The target, bacterial large ribosomal subunit protein bL21: MYAVVKTGGKQYRVSAGTKIKVEQLPVDVGAEVTLDQVLMIAEDGSVKLGTPLLSGAAVKAKVLSQGRGDKVNIFKMRRRKHYRKSQGHRQNFTELEITGIAG

The starting design, a nanobody (VHH) of 124 residues: DVQLVESGGGLVQPGGSLRLSCAASGFTSSIATEGWFRQAPGKEREFIGAIIIELGIRYYAVSEKGRFTISRDNSKNTLYLQMNSLRPEDTAVYYCAAILDPYTKLLEENFDYWGQGTLVTVSS

Predicted structure:
Amino acid sequence: MYAVVKTGGKQYRVSAGTKIKVEQLPVDVGAEVTLDQVLMIAEDGSVKLGTPLLSGAAVKAKVLSQGRGDKVNIFKMRRRKHYRKSQGHRQNFTELEITGIAG
Amino acid sequence: DVQLVESGGGLVQPGGSLRLSCAASGFTSSIATEGWFRQAPGKEREFIGAIIIELGIRYYAVSEKGRFTISRDNSKNTLYLQMNSLRPEDTAVYYCAAILDPYTKLLEENFDYWGQGTLVTVSS
């Protein structure tokens, strides 16, 4: 059984136990949250598709950590002058563990 | 003018149900987070739960009880609190509140806009 959920403009394919990094949530580690923008649920050869969202569907998750994403780094070839043309940036994220899918 | 207006409060018997509404109007920018608080007589205001509207994520302070459900009708700019199995200790003034900045932490001090409250009395 898996679902596709949308949050922060991104889609995630998830099952119970899946860990995902989503747009930062302003909640504490250990909090339980509900993702209610469910696009589809697949179970035992059956697929429920939303138009665009499944009404009444929800995905429960637990906050594992709050962190900063990895920088997008230009690989440096060990030069005294830095040739980075794009500044690496980090997006804050929240790591979630999926605890259940309902719908 | 920017307003949050609660409604749906009143007298209800123990074990009953009540749905509160919070209509938002006059906001020139999108509301990021909307939530419910309550304040019982002689007690500090306590957080019930919130919805992070753009992310589609709900968060509850008292989720172990399962009696309260937050929902929102985005087309009507209206937040709801469904309260079931009400008890006398749920007697309080219920407030809705809003945060406009999507990156502001969910703390009472960070809610910039508040309604005037609606009284819920649970008594036989």
């Amino acid at each position: 059984m898996y679902a596709v959920v949308k949050t922060g403009g991104k889609q995630y394919r998830v099952s119970a136990g899946t860990k995902i990094k989503v747009e930062q949530l302003p909640v504490d580690v250990g909090a339980e949250v509900t993702l209610d923008q469910v696009l589809m649920i697949a179970e035992d050869g059956s697929v429920k598709l939303g138009t665009p969202l499944l009404s009444g569907a929800a995905v429960k998750a637990k906050v594992l950590s709050q962190g900063r994403g990895d920088k997008v780094n230009i690989f440096k070839m060990r030069r005294r002058k830095h040739y980075r043309k794009s500044q690496g940036h980090r997006q804050n994220f929240t790591e979630l563990e999926i605890t259940g899918i309902a719908g | 003018d920017v307003q949050l207006v609660e409604s749906g409060g009143g007298l209800v018997q123990p074990g009953g149900s009540l749905r509160l509404s919070c209509a938002a109007s006059g906001f020139t920018s999108s509301i990021a987070t909307e939530g419910w608080f309550r304040q019982a007589p002689g007690k500090e205001r306590e957080f019930i739960g919130a919805i992070i509207i753009e992310l589609g994520i709900r968060y509850y302070a008292v989720s172990e009880k399962g009696r309260f459900t937050i929902s929102r009708d985005n087309s009507k700019n209206t937040l709801y609190l469904q309260m079931n199995s009400l008890r006398p200790e749920d007697t309080a003034v219920y407030y809705c509140a809003a945060i406009l900045d999507p990156y502001t932490k969910l703390l009472e001090e960070n809610f910039d806009y508040w309604g005037q409250g609606t009284l819920v009395t649970v008594s036989s």

The site on bL21 combined strand residues (K6, T7, E23, A31 to L35, and A58) with loop residues (G8, Q24 to D28, D36 and Q37). It thus mixed charged and polar groups with nonpolar side chains. Residues are numbered sequentially along each chain, not by an antibody scheme, and every edit was made in the binder. Each step was compared with the working design, meaning the best design up to that point. Nothing was measured at the bench: all structures and effects on binding were computed.

## Step 1: L106M

As a variant of the starting design, L106M in CDR3 was predicted to bind about equally well. One nonpolar side chain replaced another, but neither version could be placed reliably on the target, so there were no contacts to compare. The start remained the working design.

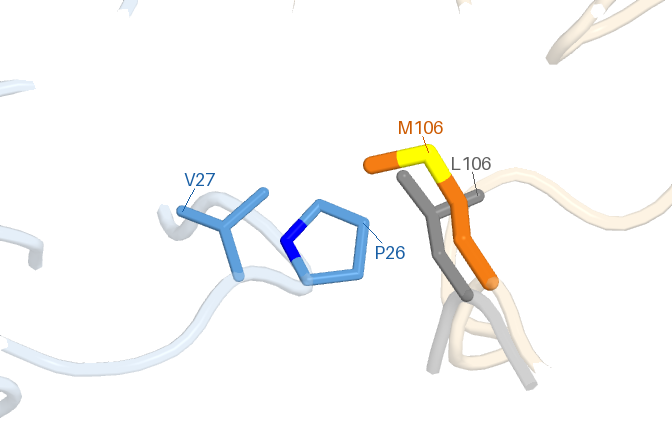
L106M beside target P26 and V27, with the old side chain in gray, the new one in orange and target residues in blue. Dashes in these pictures mark polar contacts in a single prediction; only those that persist from model to model count as bonds in the text.

## Step 2: Y103D

The next edit was Y103D, also in CDR3, and predicted binding worsened. An aromatic ring gave way to a short, negatively charged side chain. With the binding geometry uncertain both before and after, no particular contact could be blamed. Y103 stayed.

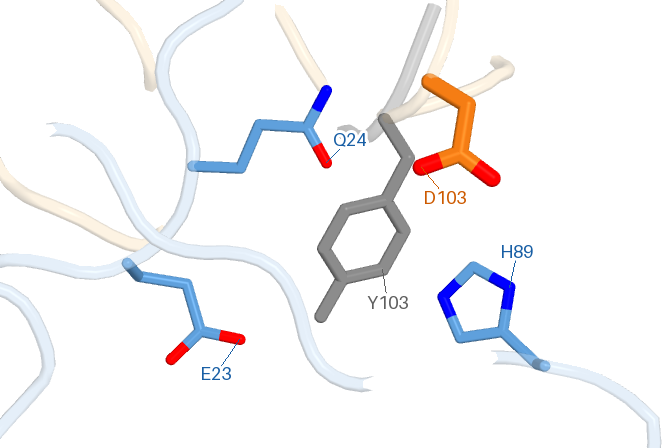
Y103D with target E23, Q24 and H89.

## Step 3: I53T

I53T, in CDR2, registered a fall in computed affinity. Threonine keeps the branched shape of isoleucine but is smaller and more polar. Again neither complex was well defined, which left the loss unexplained, and the edit was dropped.

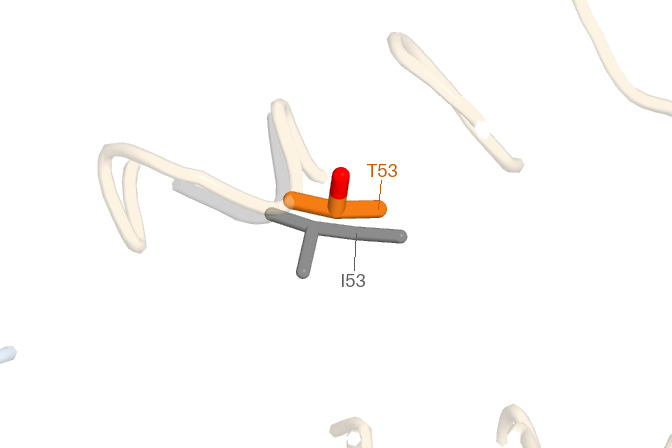
I53T, with no target residue near enough to be drawn.

## Step 4: E54A

Where E54A was made in CDR2, predicted affinity was roughly preserved. The glutamate version had no dependable placement, while the alanine only grazed target G8. Removing the negative charge was apparently not enough to help, and the working design was unchanged.

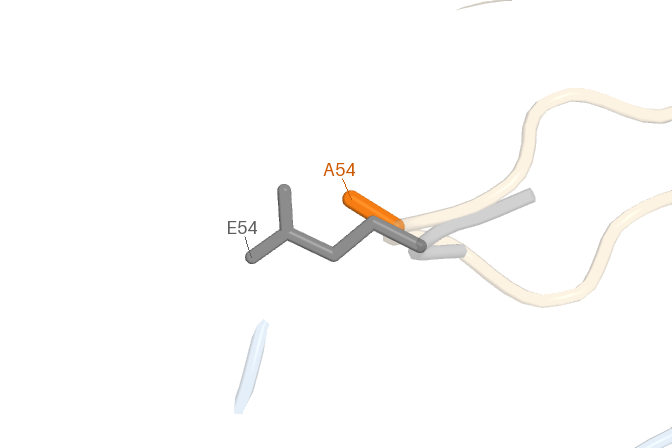
E54A, with no target residue within drawing range.

## Step 5: E54R

As a variant of the working design, E54R was predicted to be a far stronger binder. The nanobody now took up a well-defined position, with R54 forming a salt bridge to target E23. The original glutamate may have been repelled by that acid. Since alanine had made little difference, however, the gain probably came from adding a long, positively charged side chain more than from removing a negative one. E54R was carried forward.

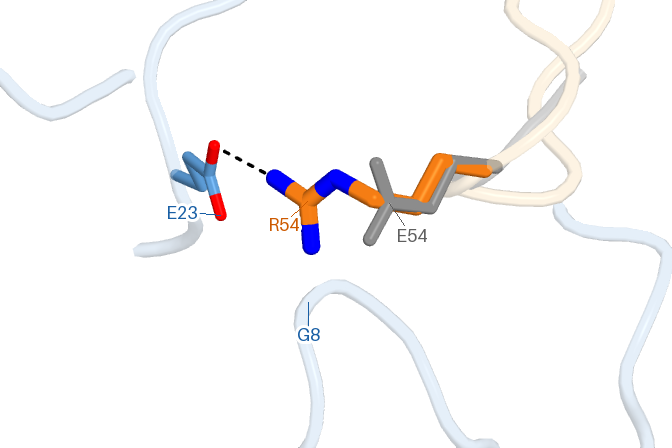
E54R with target G8 and E23.

## Step 6: P102S

The edit here was P102S in CDR3, and modelled binding held. Proline and serine each made only glancing contact with target P26, which suggested that neither the side chain nor proline's rigidity contributed much. The working design kept P102.

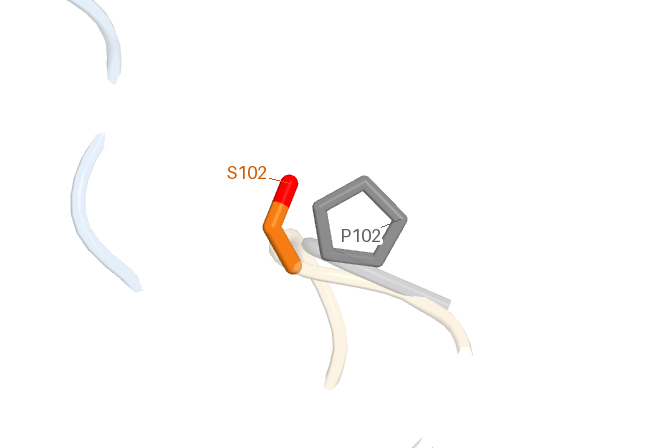
P102S, with no target residue close enough to appear.

## Step 7: R54T

R54T brought computed affinity down. The salt bridge to target E23 disappeared, and threonine found no lasting contact in its place. Binder L55 also lost its packing against target E23, as did binder R58 against target D36. A short, neutral side chain cannot pair charges as arginine does, and the wider losses suggested that this pairing helped to seat the rest of CDR2. R54 was retained.

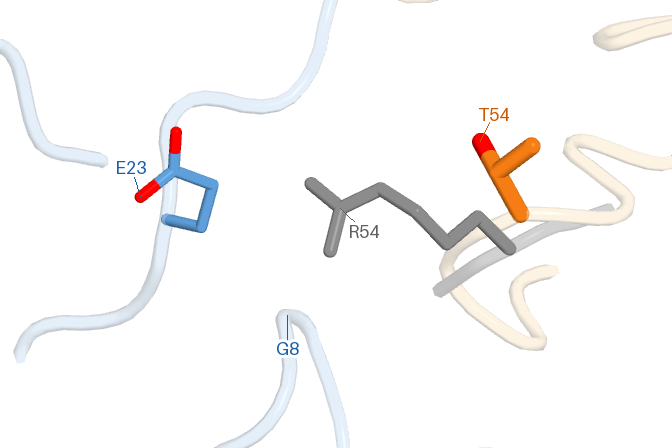
R54T with target G8 and E23.

## Step 8: K105N

Where K105N was made in CDR3, predicted affinity fell steeply. Lysine had formed a salt bridge with target D28, whereas asparagine merely brushed target P26. Asparagine is polar but shorter and uncharged, so the loss pointed to a need for reach and positive charge opposite this acidic loop residue. K105 stayed.

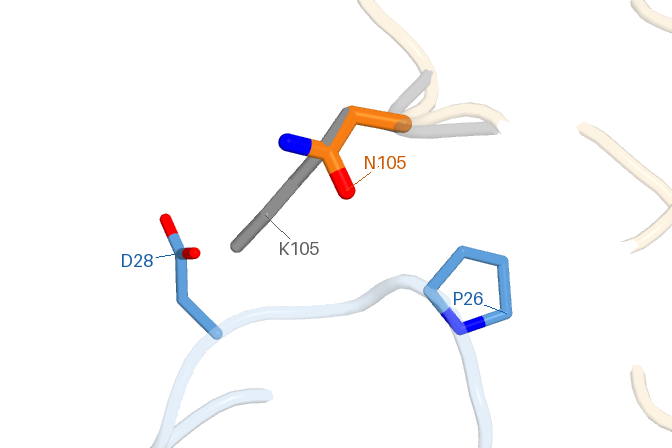
K105N with target P26 and D28.

## Step 9: L55S

The CDR2 variant L55S was predicted to be a weaker binder than the working design. Leucine had made a backbone hydrogen bond to target T7 and rested against target E23. Serine kept the bond and added another to target Q37, but lost the packing.

Elsewhere, binder R54 gained packing against target E23 and binder Y103 against target Q24, while the main-chain hydrogen bond between binder G56 and target D36 was lost. The new contacts apparently did not make up for the old, and the edit was set aside.

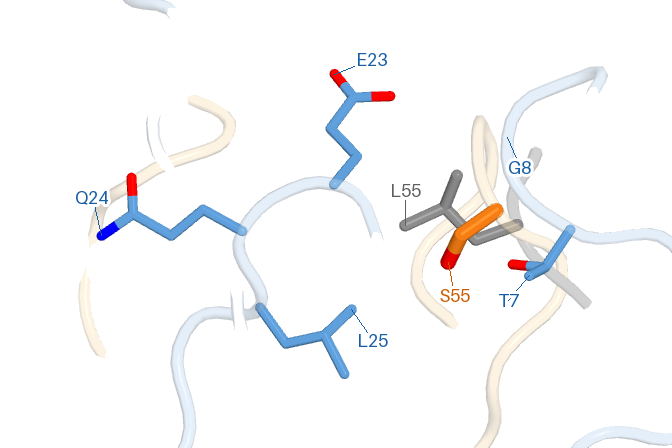
L55S with target T7, G8, E23, Q24 and L25.

## Step 10: Y59R

Next came Y59R in CDR2, and predicted binding worsened greatly. Tyrosine had lain against target V27 and A31; with arginine, the binder could no longer be placed with confidence. Those target side chains are nonpolar and probably suited an aromatic ring much better than a charged group, despite the acids elsewhere in the site. Y59 was kept.

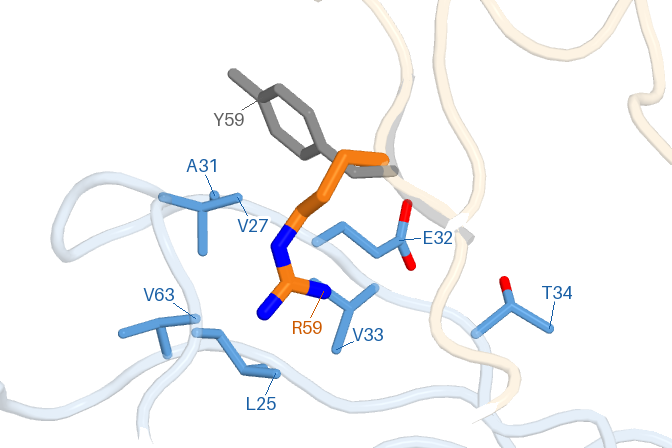
Y59R laid onto the earlier design's pose, with target L25, V27, A31, E32, V33, T34 and V63.

## Step 11: L55N

L55N registered a large drop in computed affinity. Leucine had supplied a backbone hydrogen bond to target T7 and packing against target E23, but the variant had no reliable binding geometry. Asparagine is close to leucine in size, so its polar amide may have been a poor fit for a space that suited hydrocarbon. The edit was not kept.

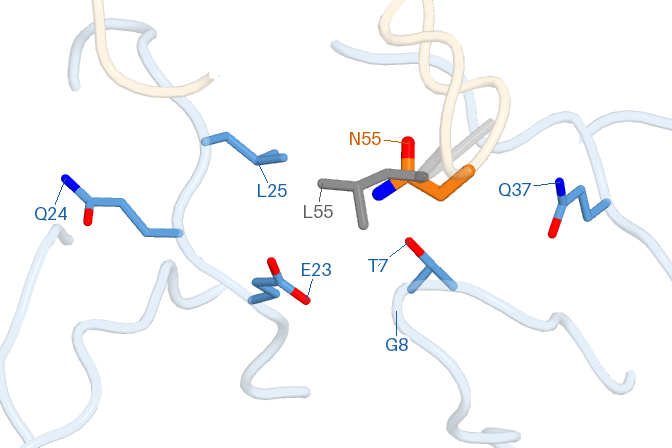
L55N laid onto the earlier design's pose, with target T7, G8, E23, Q24, L25 and Q37.

## Step 12: L106F

Where L106F was made, predicted affinity climbed sharply. Leucine had packed against target P26 alone, while phenylalanine covered both P26 and V27. Binder Y103 also came to rest against target Q24, although binder R58 lost its packing against target D36.

The broad, rigid ring probably made fuller use of this nonpolar stretch of loop. Methionine had changed little in step 1, but that design lacked R54 and a settled position, so the two replacements were not directly comparable. L106F was carried forward, making the working design E54R/L106F.

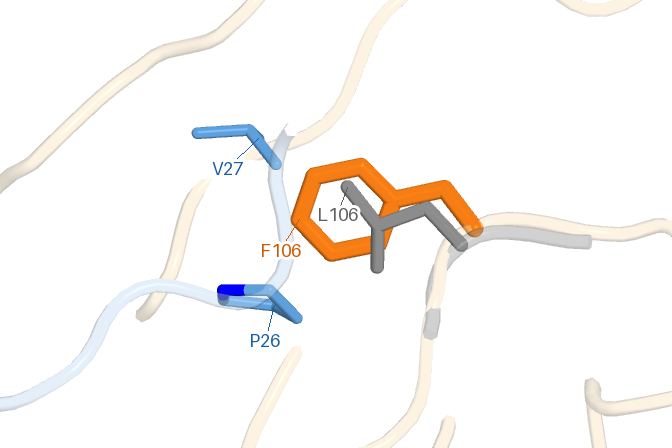
L106F with target P26 and V27.

## Step 13: L55V

As a variant of this new working design, L55V was predicted to bind far more weakly. The backbone hydrogen bond to target T7 survived, but the packing against target E23 did not. Nonpolar character alone thus seemed insufficient. Valine is shorter than leucine and branches nearer the backbone, which may have put its bulk in an awkward place. L55 stayed.

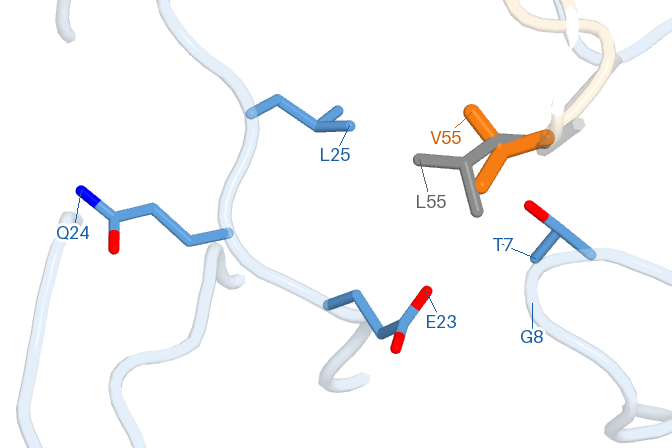
L55V with target T7, G8, E23, Q24 and L25.

## Step 14: L55N

L55N was then tried in the presence of F106, and modelled binding worsened severely. As in step 11, leucine's contacts with target T7 and E23 gave way to an ill-defined complex. The added packing in CDR3 evidently could not compensate for asparagine in CDR2, and the edit was dropped.

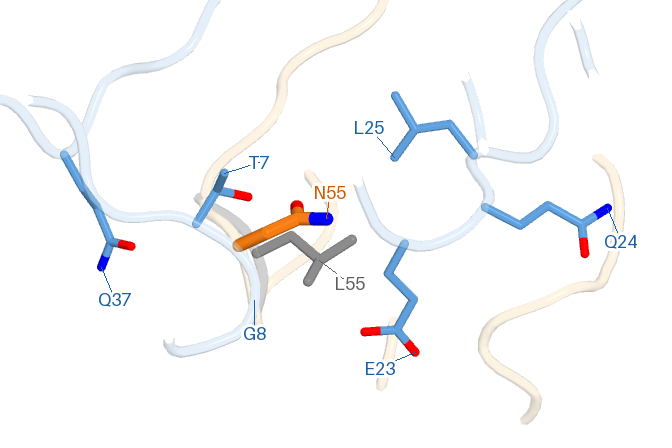
L55N with target T7, G8, E23, Q24, L25 and Q37.

## Step 15: L55A

L55A lowered computed affinity. Alanine kept the backbone hydrogen bond to target T7 but no longer packed against target E23. Binder Y103 lost its hydrogen bond to that same glutamate, while binder I52 gained contact with target L25.

Alanine, like serine, cost less than valine or asparagine, so the penalty did not simply follow lost volume. Small side chains may have left room for neighbours to adjust, whereas larger, mismatched ones did not. Leucine was retained.

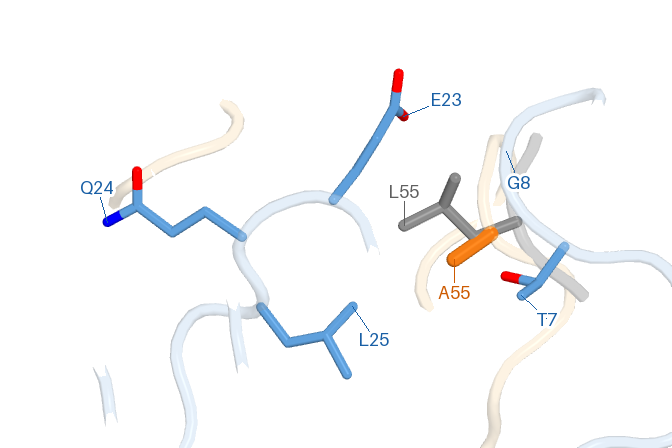
L55A with target T7, G8, E23, Q24 and L25.

## Step 16: Y103D

Where Y103D was made in the current working design, predicted affinity declined, as it had in step 2. This time the contacts suggested why. Tyrosine had hydrogen-bonded to target E23 and leaned against target Q24, while aspartate only skimmed target P26. Aspartate lacks both the ring and the hydroxyl donor, and its charge was probably unwelcome near the target's glutamate. Y103 was kept.

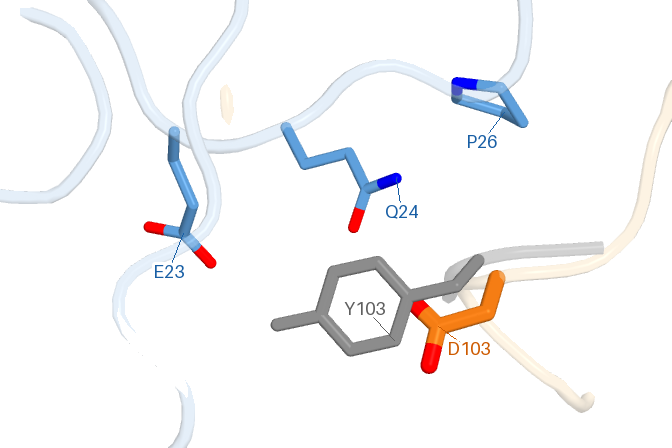
Y103D with target E23, Q24 and P26.

## Step 17: K105F

The K105F variant was predicted to be a much weaker binder than the working design. It gave up the salt bridge to target D28, and its placement on the target became uncertain. Both a polar and an aromatic replacement had now fared badly here, which pointed to lysine's charge as the important feature. The edit was not carried forward.

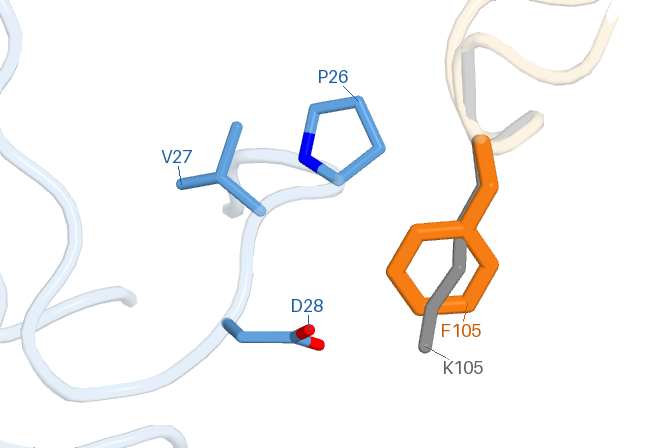
K105F laid onto the earlier design's pose, with target P26, V27 and D28.

## The final design and its interface

The highest-ranked design was E54R/L106F, predicted to bind far better than the start and to form a well-defined complex.

Its sequence: DVQLVESGGGLVQPGGSLRLSCAASGFTSSIATEGWFRQAPGKEREFIGAIIIRLGIRYYAVSEKGRFTISRDNSKNTLYLQMNSLRPEDTAVYYCAAILDPYTKFLEENFDYWGQGTLVTVSS

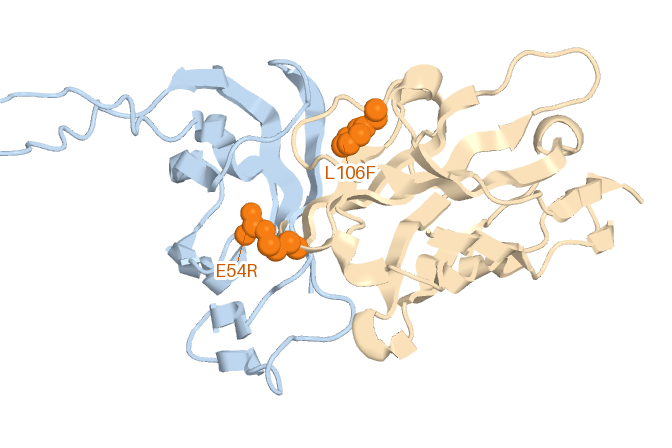
The whole final complex, with the target in pale blue, the binder in pale orange and the side chains changed by E54R/L106F as orange spheres.

In the modelled complex, CDR2 ran alongside the target's main chain, with backbone-to-backbone hydrogen bonds from binder G56 to target D36 and from binder R58 to target T34. R58 also packed against that threonine and formed a salt bridge with target D36. Binder I57 lay against target L25, V33 and L35, and binder I52 against target P26. These binder positions were never edited, so their importance could only be inferred from the structure.

The predictions favored long, positively charged side chains directly opposite the target's acids: binder R54 for target E23, and binder K105 for target D28. They favored aromatic rings over the nonpolar surface, with binder Y59 on target V27 and A31, and binder F106 on target P26 and V27. Around target E23, they preferred leucine at binder position 55 for packing and tyrosine at 103 for a hydrogen bond. Binder position 102 accepted proline or serine alike.

The binder choices to avoid, by the same predictions, were an acidic or short neutral residue at 54, loss of the positive charge at 105, arginine at 59, aspartate at 103, and any of the tested replacements for L55, above all valine and asparagine.